# Mutating a nanobody against the general stress protein CsbD

The target was the general stress protein CsbD from Burkholderiales, or possibly one domain of it. The site was a mostly helical surface with an adjoining loop, combining hydrophobic side chains with charged and polar ones.

Target sequence: MKEADMATIEDGEKWAAMQADWQAVNQESHTARFRVMQAFIKSAAGEGSGPTTGQLELAEKLEQAADEKRRAMDEFVKKVFGVEALS

Starting nanobody (VHH, 123 residues): DVQLVESGGGLVQPGGSLRLSCAASGFTDRIAAMGWFRQAPGKEREFIGAIFVRLGSTFYAVSVKGRFTISRDNSKNTLYLQMNSLRPEDTAVYYCAALAQTPKGSNSPPTYWGQGTLVTVSS

Structure prediction before any mutation:
């Protein structure tokens, strides 16, 4: 059974680079969100003052950046494969 | 300010299920995260799970993962805790908490707490 329509080798390499870029930002986002939650949990136990405004802002910015990269990957797929199966 | 009111606590048999609600009111547009905590008599408050309001990401304590589910209805500003396969050790007062971002000038957003709702799992 066919896994997917084939793109050029160059398109596959571009995709892999975009995916690696997204994964790097996504990892940073996960780390930032985890730090916010650990601070929240510690504060509830009476240990510390909770996450800072800066930590909350960083987590939000990184998640937004990861979403932007994911959307760019989706647009790349549409451009290269002409995918509109979800019309 | 943000006000939180928990409801849905009660007496349930082991193995049973219960759904808790936490209704948020006030300046709810500034809530960044909400969570559930519990405290059994004579014990420290324990984290159960939390959700990022905007992103919907959830986090759970290992002790409840797979048994408890957090969800939120944005249209009603209500946080839910679905508790399944309840055990006597789940007996506690359950608290809702919210982290709300403040205007400029604050380095640490305040945490708002509800009054709690009692869950008793009788053996």
């Amino acid at each position: 059974m066919k896994e997917a329509d084939m793109a050029t080798i160059e398109d596959g390499e571009k995709w892999a680079a975009m995916q690696a870029d997204w994964q790097a930002v996504n990892q940073e986002s996960h780390t930032a969100r985890f730090r916010v939650m650990q601070a929240f949990i510690k504060s509830a136990a009476g240990e510390g003052s909770g996450p800072t405004t800066g930590q909350l802002e960083l987590a939000e910015k990184l998640e937004q950046a990861a979403d932007e990269k994911r959307r760019a990957m989706d647009e790349f797929v549409k451009k290269v494969f002409g995918v509109e199966a979800l019309s | 300010d943000v006000q939180l009111v928990e409801s849905g606590g009660g007496l349930v048999q082991p193995g049973g299920s219960l759904r808790l609600s936490c209704a948020a009111s006030g300046f709810t547009d500034r809530i960044a995260a909400m969570g559930w905590f519990r405290q059994a008599p004579g014990k420290e408050r324990e984290f159960i799970g939390a959700i990022f309001v905007r992103l919907g990401s959830t986090f759970y304590a290992v002790s409840v993962k797979g048994r408890f589910t957090i969800s939120r209805d944005n249209s009603k500003n209500t946080l839910y805790l679905q508790m399944n396969s309840l055990r006597p050790e789940d007996t506690a007062v359950y608290y809702c908490a919210a982290l709300a971002q403040t205007p400029k000038g604050s380095n640490s957003p305040p945490t708002y707490w509800g009054q709690g709702t009692l869950v008793t799992v009788s053996s």

Residues were numbered sequentially along each chain, not by an antibody scheme. Every structure, and every gain, loss or tie in binding, was computed rather than measured.

In the starting model, the binder's CDR2 lay against target Arg33, Val36, Met37, Glu60 and Glu63. Its CDR3 met target Phe40, Leu56, Glu60 and the stretch from Pro51 to Thr53, while framework aromatics covered target Phe40, Ile41 and Ala44. Each step mutated the best design so far, called the template, and was compared with it.

1. With G35S+S108W installed, the design was predicted to be an inferior binder. Binder Gly35 in CDR1 had only grazed target Phe40, and Ser108 in CDR3 had brushed target Ser49, Pro51 and Thr53. The variant could not be placed reliably. Both mutations added bulk near the target, so crowding was a possible cause. The starting design remained the template.

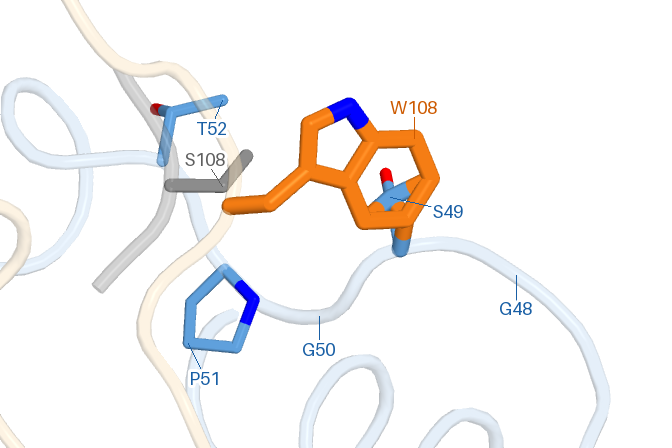
Binder mutation S108W is shown near target Gly48 to Thr52, with the old side chain gray, the new one orange and target residues blue. The close-ups each come from a single predicted structure, whose polar contacts are dashed; the description keeps to bonds found in a majority of the models.

2. The binder with A50E+T111Y was expected to bind less avidly than the template and was dropped. Binder Ala50 in CDR2 had rested on target Met37, and Thr111 in CDR3 had lightly touched target Phe40. No dependable pose emerged. A charge beside methionine or a large ring beside phenylalanine might have fitted poorly, but the effects could not be separated.

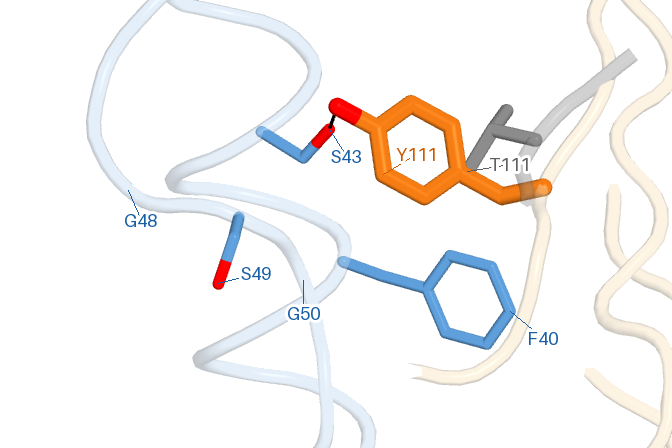
Binder mutation T111Y is shown with target Phe40, Ser43 and Gly48 to Gly50.

3. Introducing F52S+P109G lowered the predicted affinity, and the template stood. Binder Phe52 in CDR2 had covered target Arg33, Val36 and Met37, while Pro109 in CDR3 had sat against target Thr52, Thr53 and Leu56. The new pose was uncertain. Both mutations removed nonpolar surface, and glycine probably also loosened a loop that proline had restrained.

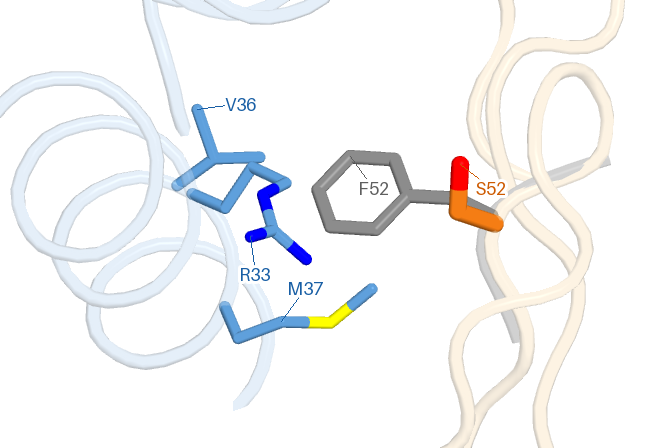
Binder mutation F52S is laid onto the earlier design's pose beside target Arg33, Val36 and Met37.

4. In the model, A32F+R54K rendered the binder far stickier toward the target. In CDR1, binder Ala32 had scarcely reached target Leu56, whereas Phe32 packed against it. In CDR2, Lys54 kept the arginine's salt bridge to target Glu60 and also lay against that residue. Elsewhere, binder Leu99 gained contact with target Leu56, and binder Gln101 formed a hydrogen bond to target Thr53. Better burial of the hydrophobic leucine was a plausible reason, though this step isolated neither mutation. The variant became the template.

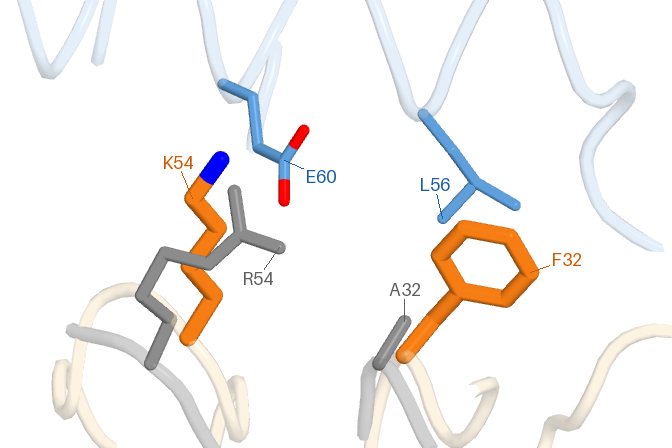
Binder mutations A32F+R54K are shown with target Leu56 and Glu60.

5. Carrying F52E+S57Y+F59P, the binder was predicted to attach with about equal firmness. Within CDR2, Glu52 gave up target Val36 but formed a salt bridge with Arg33. Binder Tyr57 traded serine's hydrogen bond to target Arg33 for packing against Phe34 and Met37, and binder Pro59 lost target Arg33 and Phe34, keeping only Met37. The pose shifted, bringing binder Phe32 onto target Arg33, Val36 and Ala59 while packing was lost at target Leu56, Glu60 and Glu63. Gains and losses apparently cancelled, and the template was unchanged.

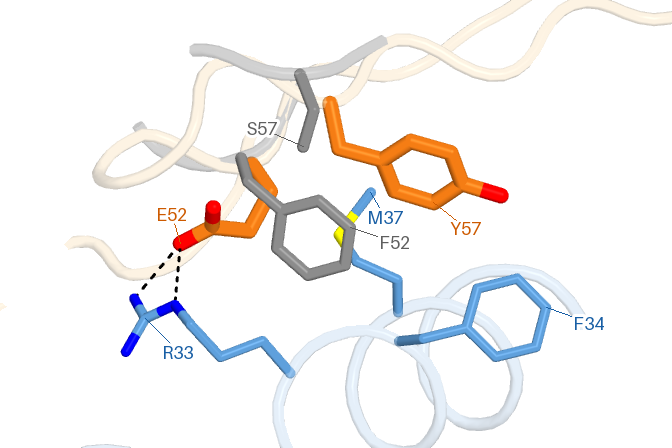
Binder mutations F52E+S57Y are shown with target Arg33, Phe34 and Met37, with the old binder laid onto the new pose.

6. Model output for Q101R+T111I, both in CDR3, indicated impaired binding. Binder Arg101 replaced the hydrogen bond to target Thr53 with a salt bridge to Glu60, and binder Ile111 leaned on target Phe40 as threonine had. Binder Pro109 gained target Pro51, but binder Lys54 and Phe59 lost their packing against target Glu60 and Phe34, respectively. The arginine may have competed with the lysine for the same acid. Neither mutation was kept.

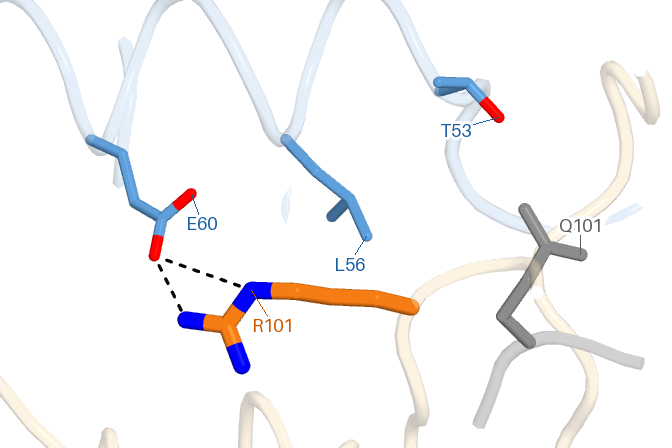
Binder mutation Q101R is shown with target Thr53, Leu56 and Glu60.

7. With F52W+F59Y+L99D installed, the design was computed to be a far inferior binder and was discarded. Binder Phe52 and Phe59 had together covered target Arg33, Phe34, Val36 and Met37, and Leu99 in CDR3 had nestled among target Phe40, Pro51 and Leu56. No trustworthy pose was found. Burying a carboxylate in that hydrophobic patch would probably be costly, although the enlarged aromatics could also have contributed.

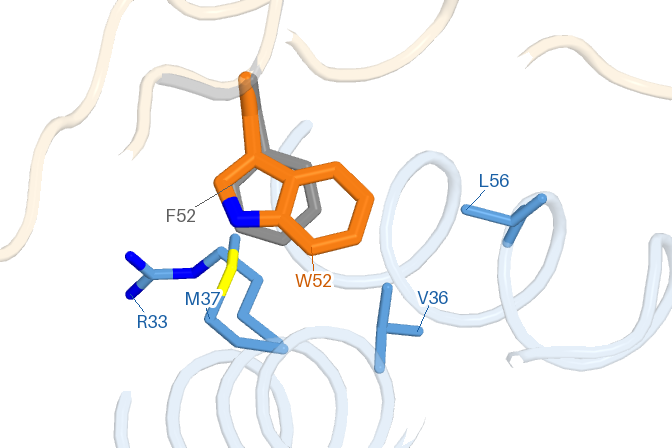
Binder mutation F52W is laid onto the earlier design's pose beside target Arg33, Val36, Met37 and Leu56.

8. The binder with Q101N+N107T was expected to bind less avidly than the template, which was retained. In CDR3, Thr107 preserved the hydrogen bond between its backbone and that of target Thr53. Binder Asn101, a methylene shorter than glutamine, lost its hydrogen bond to Thr53 and only skimmed it. The shorter reach offered an explanation, but it was not tested alone.

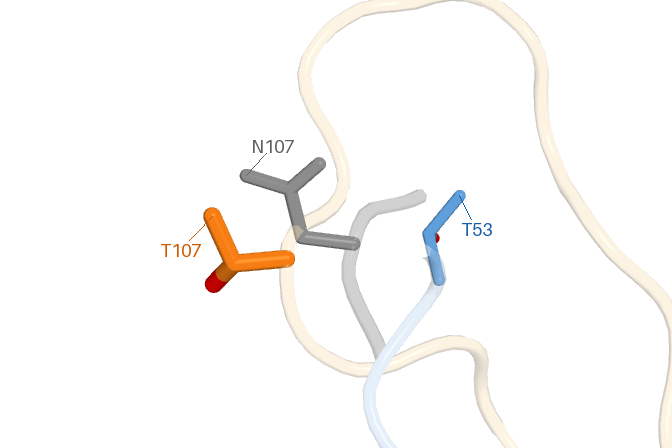
Binder mutation N107T is shown with target Thr53.

9. Introducing F52W+N107D reduced the computed affinity. Binder Trp52 still covered target Arg33, Val36 and Met37, and binder Asp107 kept the backbone bond to target Thr53. The losses fell on neighbours: binder Ser57 lost its hydrogen bond to target Arg33, and binder Lys54 and Phe59 no longer packed against target Glu60 and Phe34. The larger ring may have displaced CDR2, though the new charge could not be excluded as a cause. The pair was dropped.

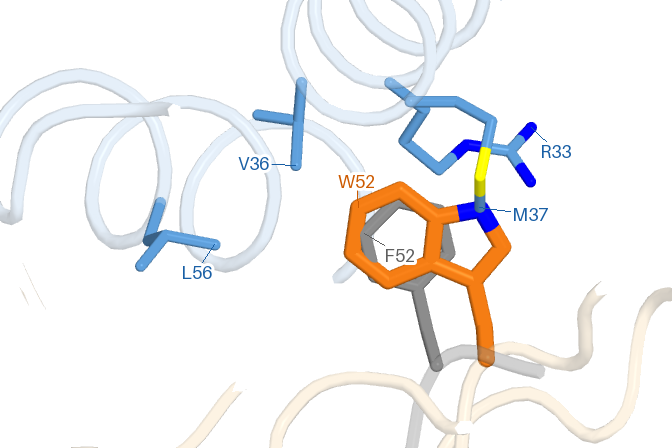
Binder mutation F52W is shown with target Arg33, Val36, Met37 and Leu56.

10. In the prediction, P109I left the binder far less sticky. Binder Pro109 had rested on target Thr52 and Leu56. Isoleucine instead met target Thr53 and Leu56, and made a backbone hydrogen bond with Pro51. However, binder Ser57 lost its bond to target Arg33, and binder Lys54 and Leu99 lost packing against target Glu60 and Leu56. Proline's compact, rigid ring probably held CDR3 in a shape that served the wider interface, and it stayed in the template.

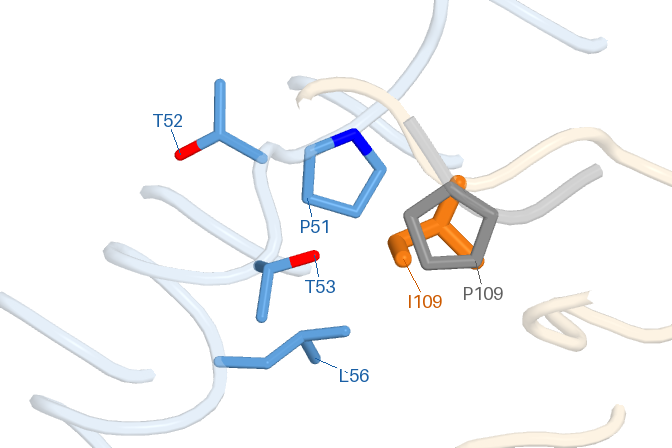
Binder mutation P109I is shown with target Pro51, Thr52, Thr53 and Leu56.

11. Carrying K54H+F59I+L99M, the binder was modelled as attaching far less firmly and was set aside. Its placement was too uncertain to read contacts from. Histidine, usually uncharged, would probably weaken the salt bridge to target Glu60. Isoleucine removed the ring that had lain on target Arg33, Phe34 and Met37, and methionine offered a more flexible chain to target Phe40, Pro51 and Leu56. Any of these could have mattered.

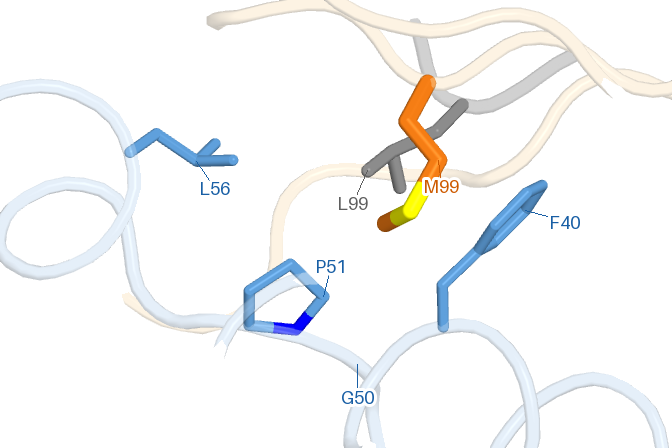
Binder mutation L99M is shown with target Phe40, Gly50, Pro51 and Leu56.

12. Model output for F52D+N107S+S108T indicated improved binding. Binder Asp52 formed a salt bridge with target Arg33, kept Met37 and released Val36. Binder Ser107 retained a backbone hydrogen bond to target Thr53, which binder Thr108 only brushed. The pose shifted, and binder Phe32 spread onto target Arg33, Val36 and Met37, while binder Ala50, Lys54 and Leu55 lost packing against target Met37, Glu60 and Glu63, respectively. As in step 5, an acid at binder position 52 seemed to pair with the arginine and leave room for Phe32, though its own contribution was not isolated. All three mutations entered the template.

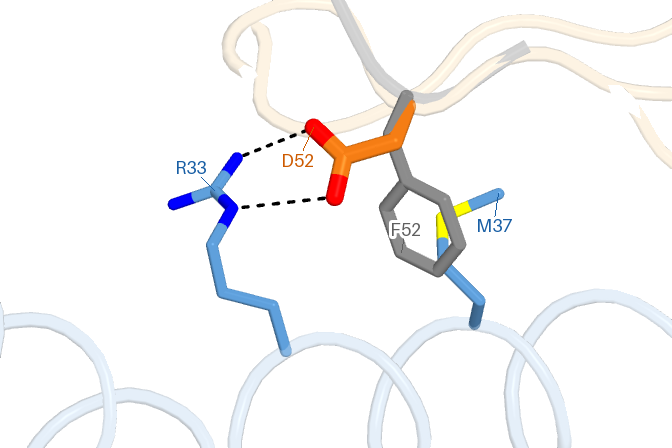
Binder mutation F52D is shown with target Arg33 and Met37, with the old binder laid onto the new pose.

13. With F32A installed, the design was predicted to be a poorer binder. Binder Phe32 had spanned target Arg33, Val36, Met37 and Leu56, whereas alanine offered only a backbone hydrogen bond to Arg33. This lone reversion indicated that the ring itself contributed, most likely by burying nonpolar surface. Phe32 was kept.

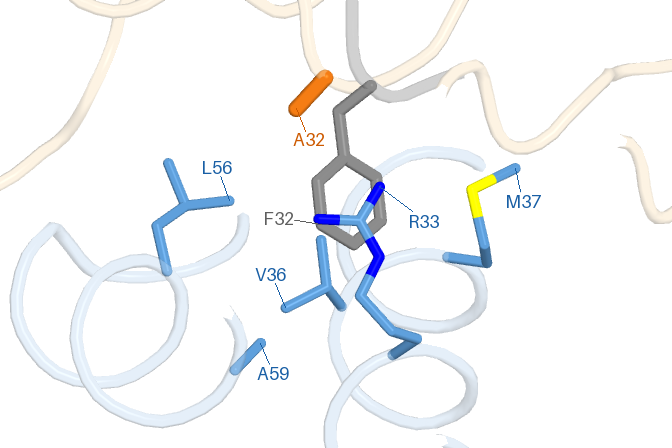
Binder mutation F32A is shown with target Arg33, Val36, Met37, Leu56 and Ala59.

14. The binder with F32Y+K54R+P109Y was expected to bind less avidly than the template and was not adopted. Binder Tyr32 gained a hydrogen bond to target Arg33 but lost Met37. Binder Lys54 had by now paired with target Glu63; arginine kept that bridge and added one to target Asp67, but brought its positive charge close to target Arg33. Binder Tyr109 held target Thr53 and Leu56 but lost Thr52. Repulsion, reduced packing or the missing proline may have outweighed the new polar bonds.

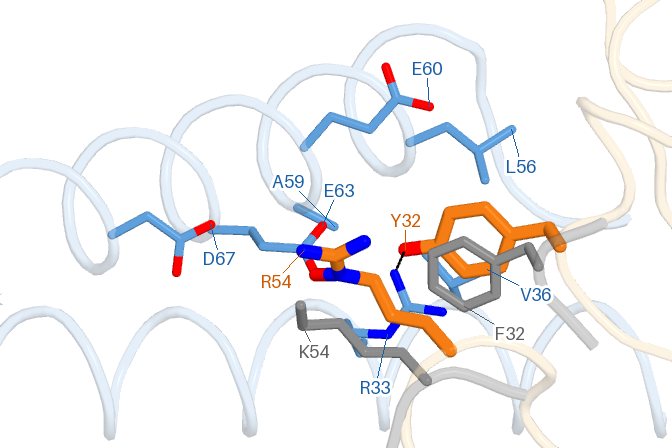
Binder mutations F32Y+K54R are shown with target Arg33, Val36, Leu56, Ala59, Glu60, Glu63 and Asp67.

15. Introducing S107R kept the predicted affinity about the same. Binder Arg107 made a backbone hydrogen bond to target Thr53, just as serine had. A contact made through the main chain plausibly explained why so different a side chain had little effect. The template kept Ser107.

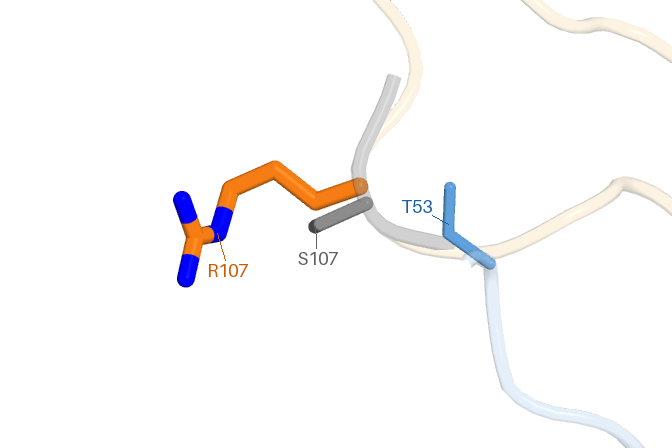
Binder mutation S107R is shown with target Thr53.

16. In the calculation, L55V+T102R made the binder less sticky. Leu55 in CDR2 had lain against target His30 and Arg33, which the shorter valine hardly reached. Position 102 in CDR3 made no lasting contact as either threonine or arginine. Binder framework residue Arg45 also lost its hydrogen bond to the backbone of target Ala44. The weakened packing was a likely contributor, though not an isolated one, and neither mutation was carried forward.

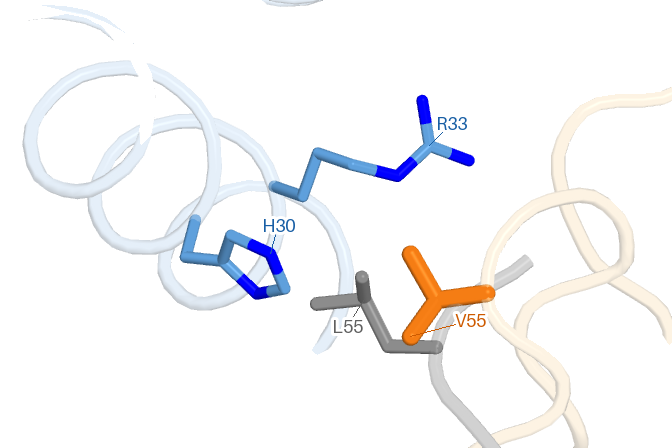
Binder mutation L55V is shown with target His30 and Arg33.

17. Carrying A33G, the binder was predicted to attach more firmly. Binder Ala33 in CDR1 had pressed against target Met37 and Phe40, and glycine only grazed them. Meanwhile, Ala97 in CDR3 gained packing against target Phe40. Removing a methyl group may have let nearby residues settle closer or eased the backbone, although the contacts explained the gain only partly. The variant became the template.

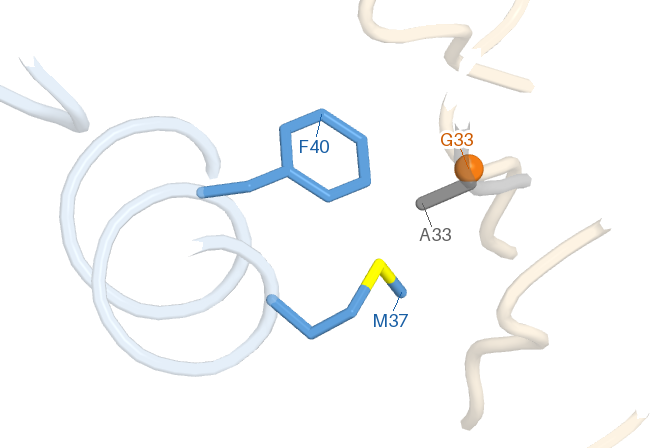
Binder mutation A33G is shown with target Met37 and Phe40.

18. Model output for F32M+L99R indicated severely impaired binding, and the template stood. Binder Phe32 had covered target Arg33, Val36, Met37, Leu56 and Ala59, and binder Leu99 had sat on target Phe40 and Pro51. The variant yielded no credible pose. Losing the flat ring, placing a long charged chain against a hydrophobic patch, or both, probably disrupted the interface.

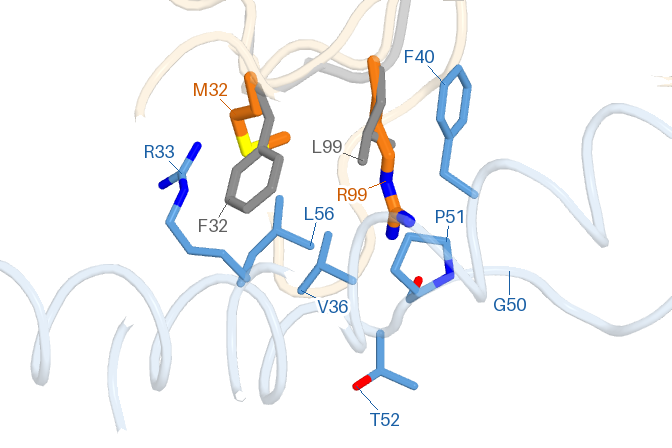
Binder mutations F32M+L99R are laid onto the earlier design's pose beside target Arg33, Val36, Phe40, Gly50 to Thr52 and Leu56.

The best design overall came from step 17 and carried A32F+A33G+F52D+R54K+N107S+S108T. It was predicted to bind far better than the starting nanobody, and its interface was modelled with confidence.

Final sequence: DVQLVESGGGLVQPGGSLRLSCAASGFTDRIFGMGWFRQAPGKEREFIGAIDVKLGSTFYAVSVKGRFTISRDNSKNTLYLQMNSLRPEDTAVYYCAALAQTPKGSSTPPTYWGQGTLVTVSS

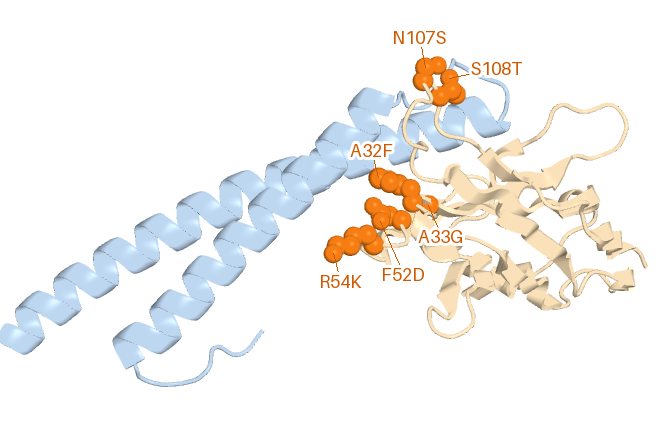
The whole final complex is shown with the target pale blue, the binder pale orange and the side chains that differ from the start as orange spheres.

The predictions favored a binder that covered the target's hydrophobic surface with closely fitting side chains. Binder Phe32 spanned target Arg33, Val36, Met37, Leu56 and Ala59, and glycine was preferred to alanine next to it. Binder Pro109 supplied a rigid contact with target Pro51 to Thr53 and Leu56. Single mutations supported each of these choices. Leucine at binder position 99, against target Phe40 and Pro51, also appeared important, as did binder Leu55 and Phe59, although these were changed only in combinations. The binder's framework residues Phe37, Arg45, Phe47 and Trp113 met target Ile41, Ala44 and Ala45 and were never varied.

Around that core, the predictions favored complementary charges: a short acid at binder position 52 for target Arg33, and lysine at binder position 54 for target Glu63, though both arrived alongside other mutations. Binder positions 106 and 107 held target Thr53 through the backbone, and 107 accepted serine or arginine about equally. The predictions disfavored designs that replaced binder Phe32, Leu99 or Pro109, put tryptophan at 52, or shortened the side chains at 55 or 101. An added hydrogen bond or salt bridge did not reliably make up for lost packing.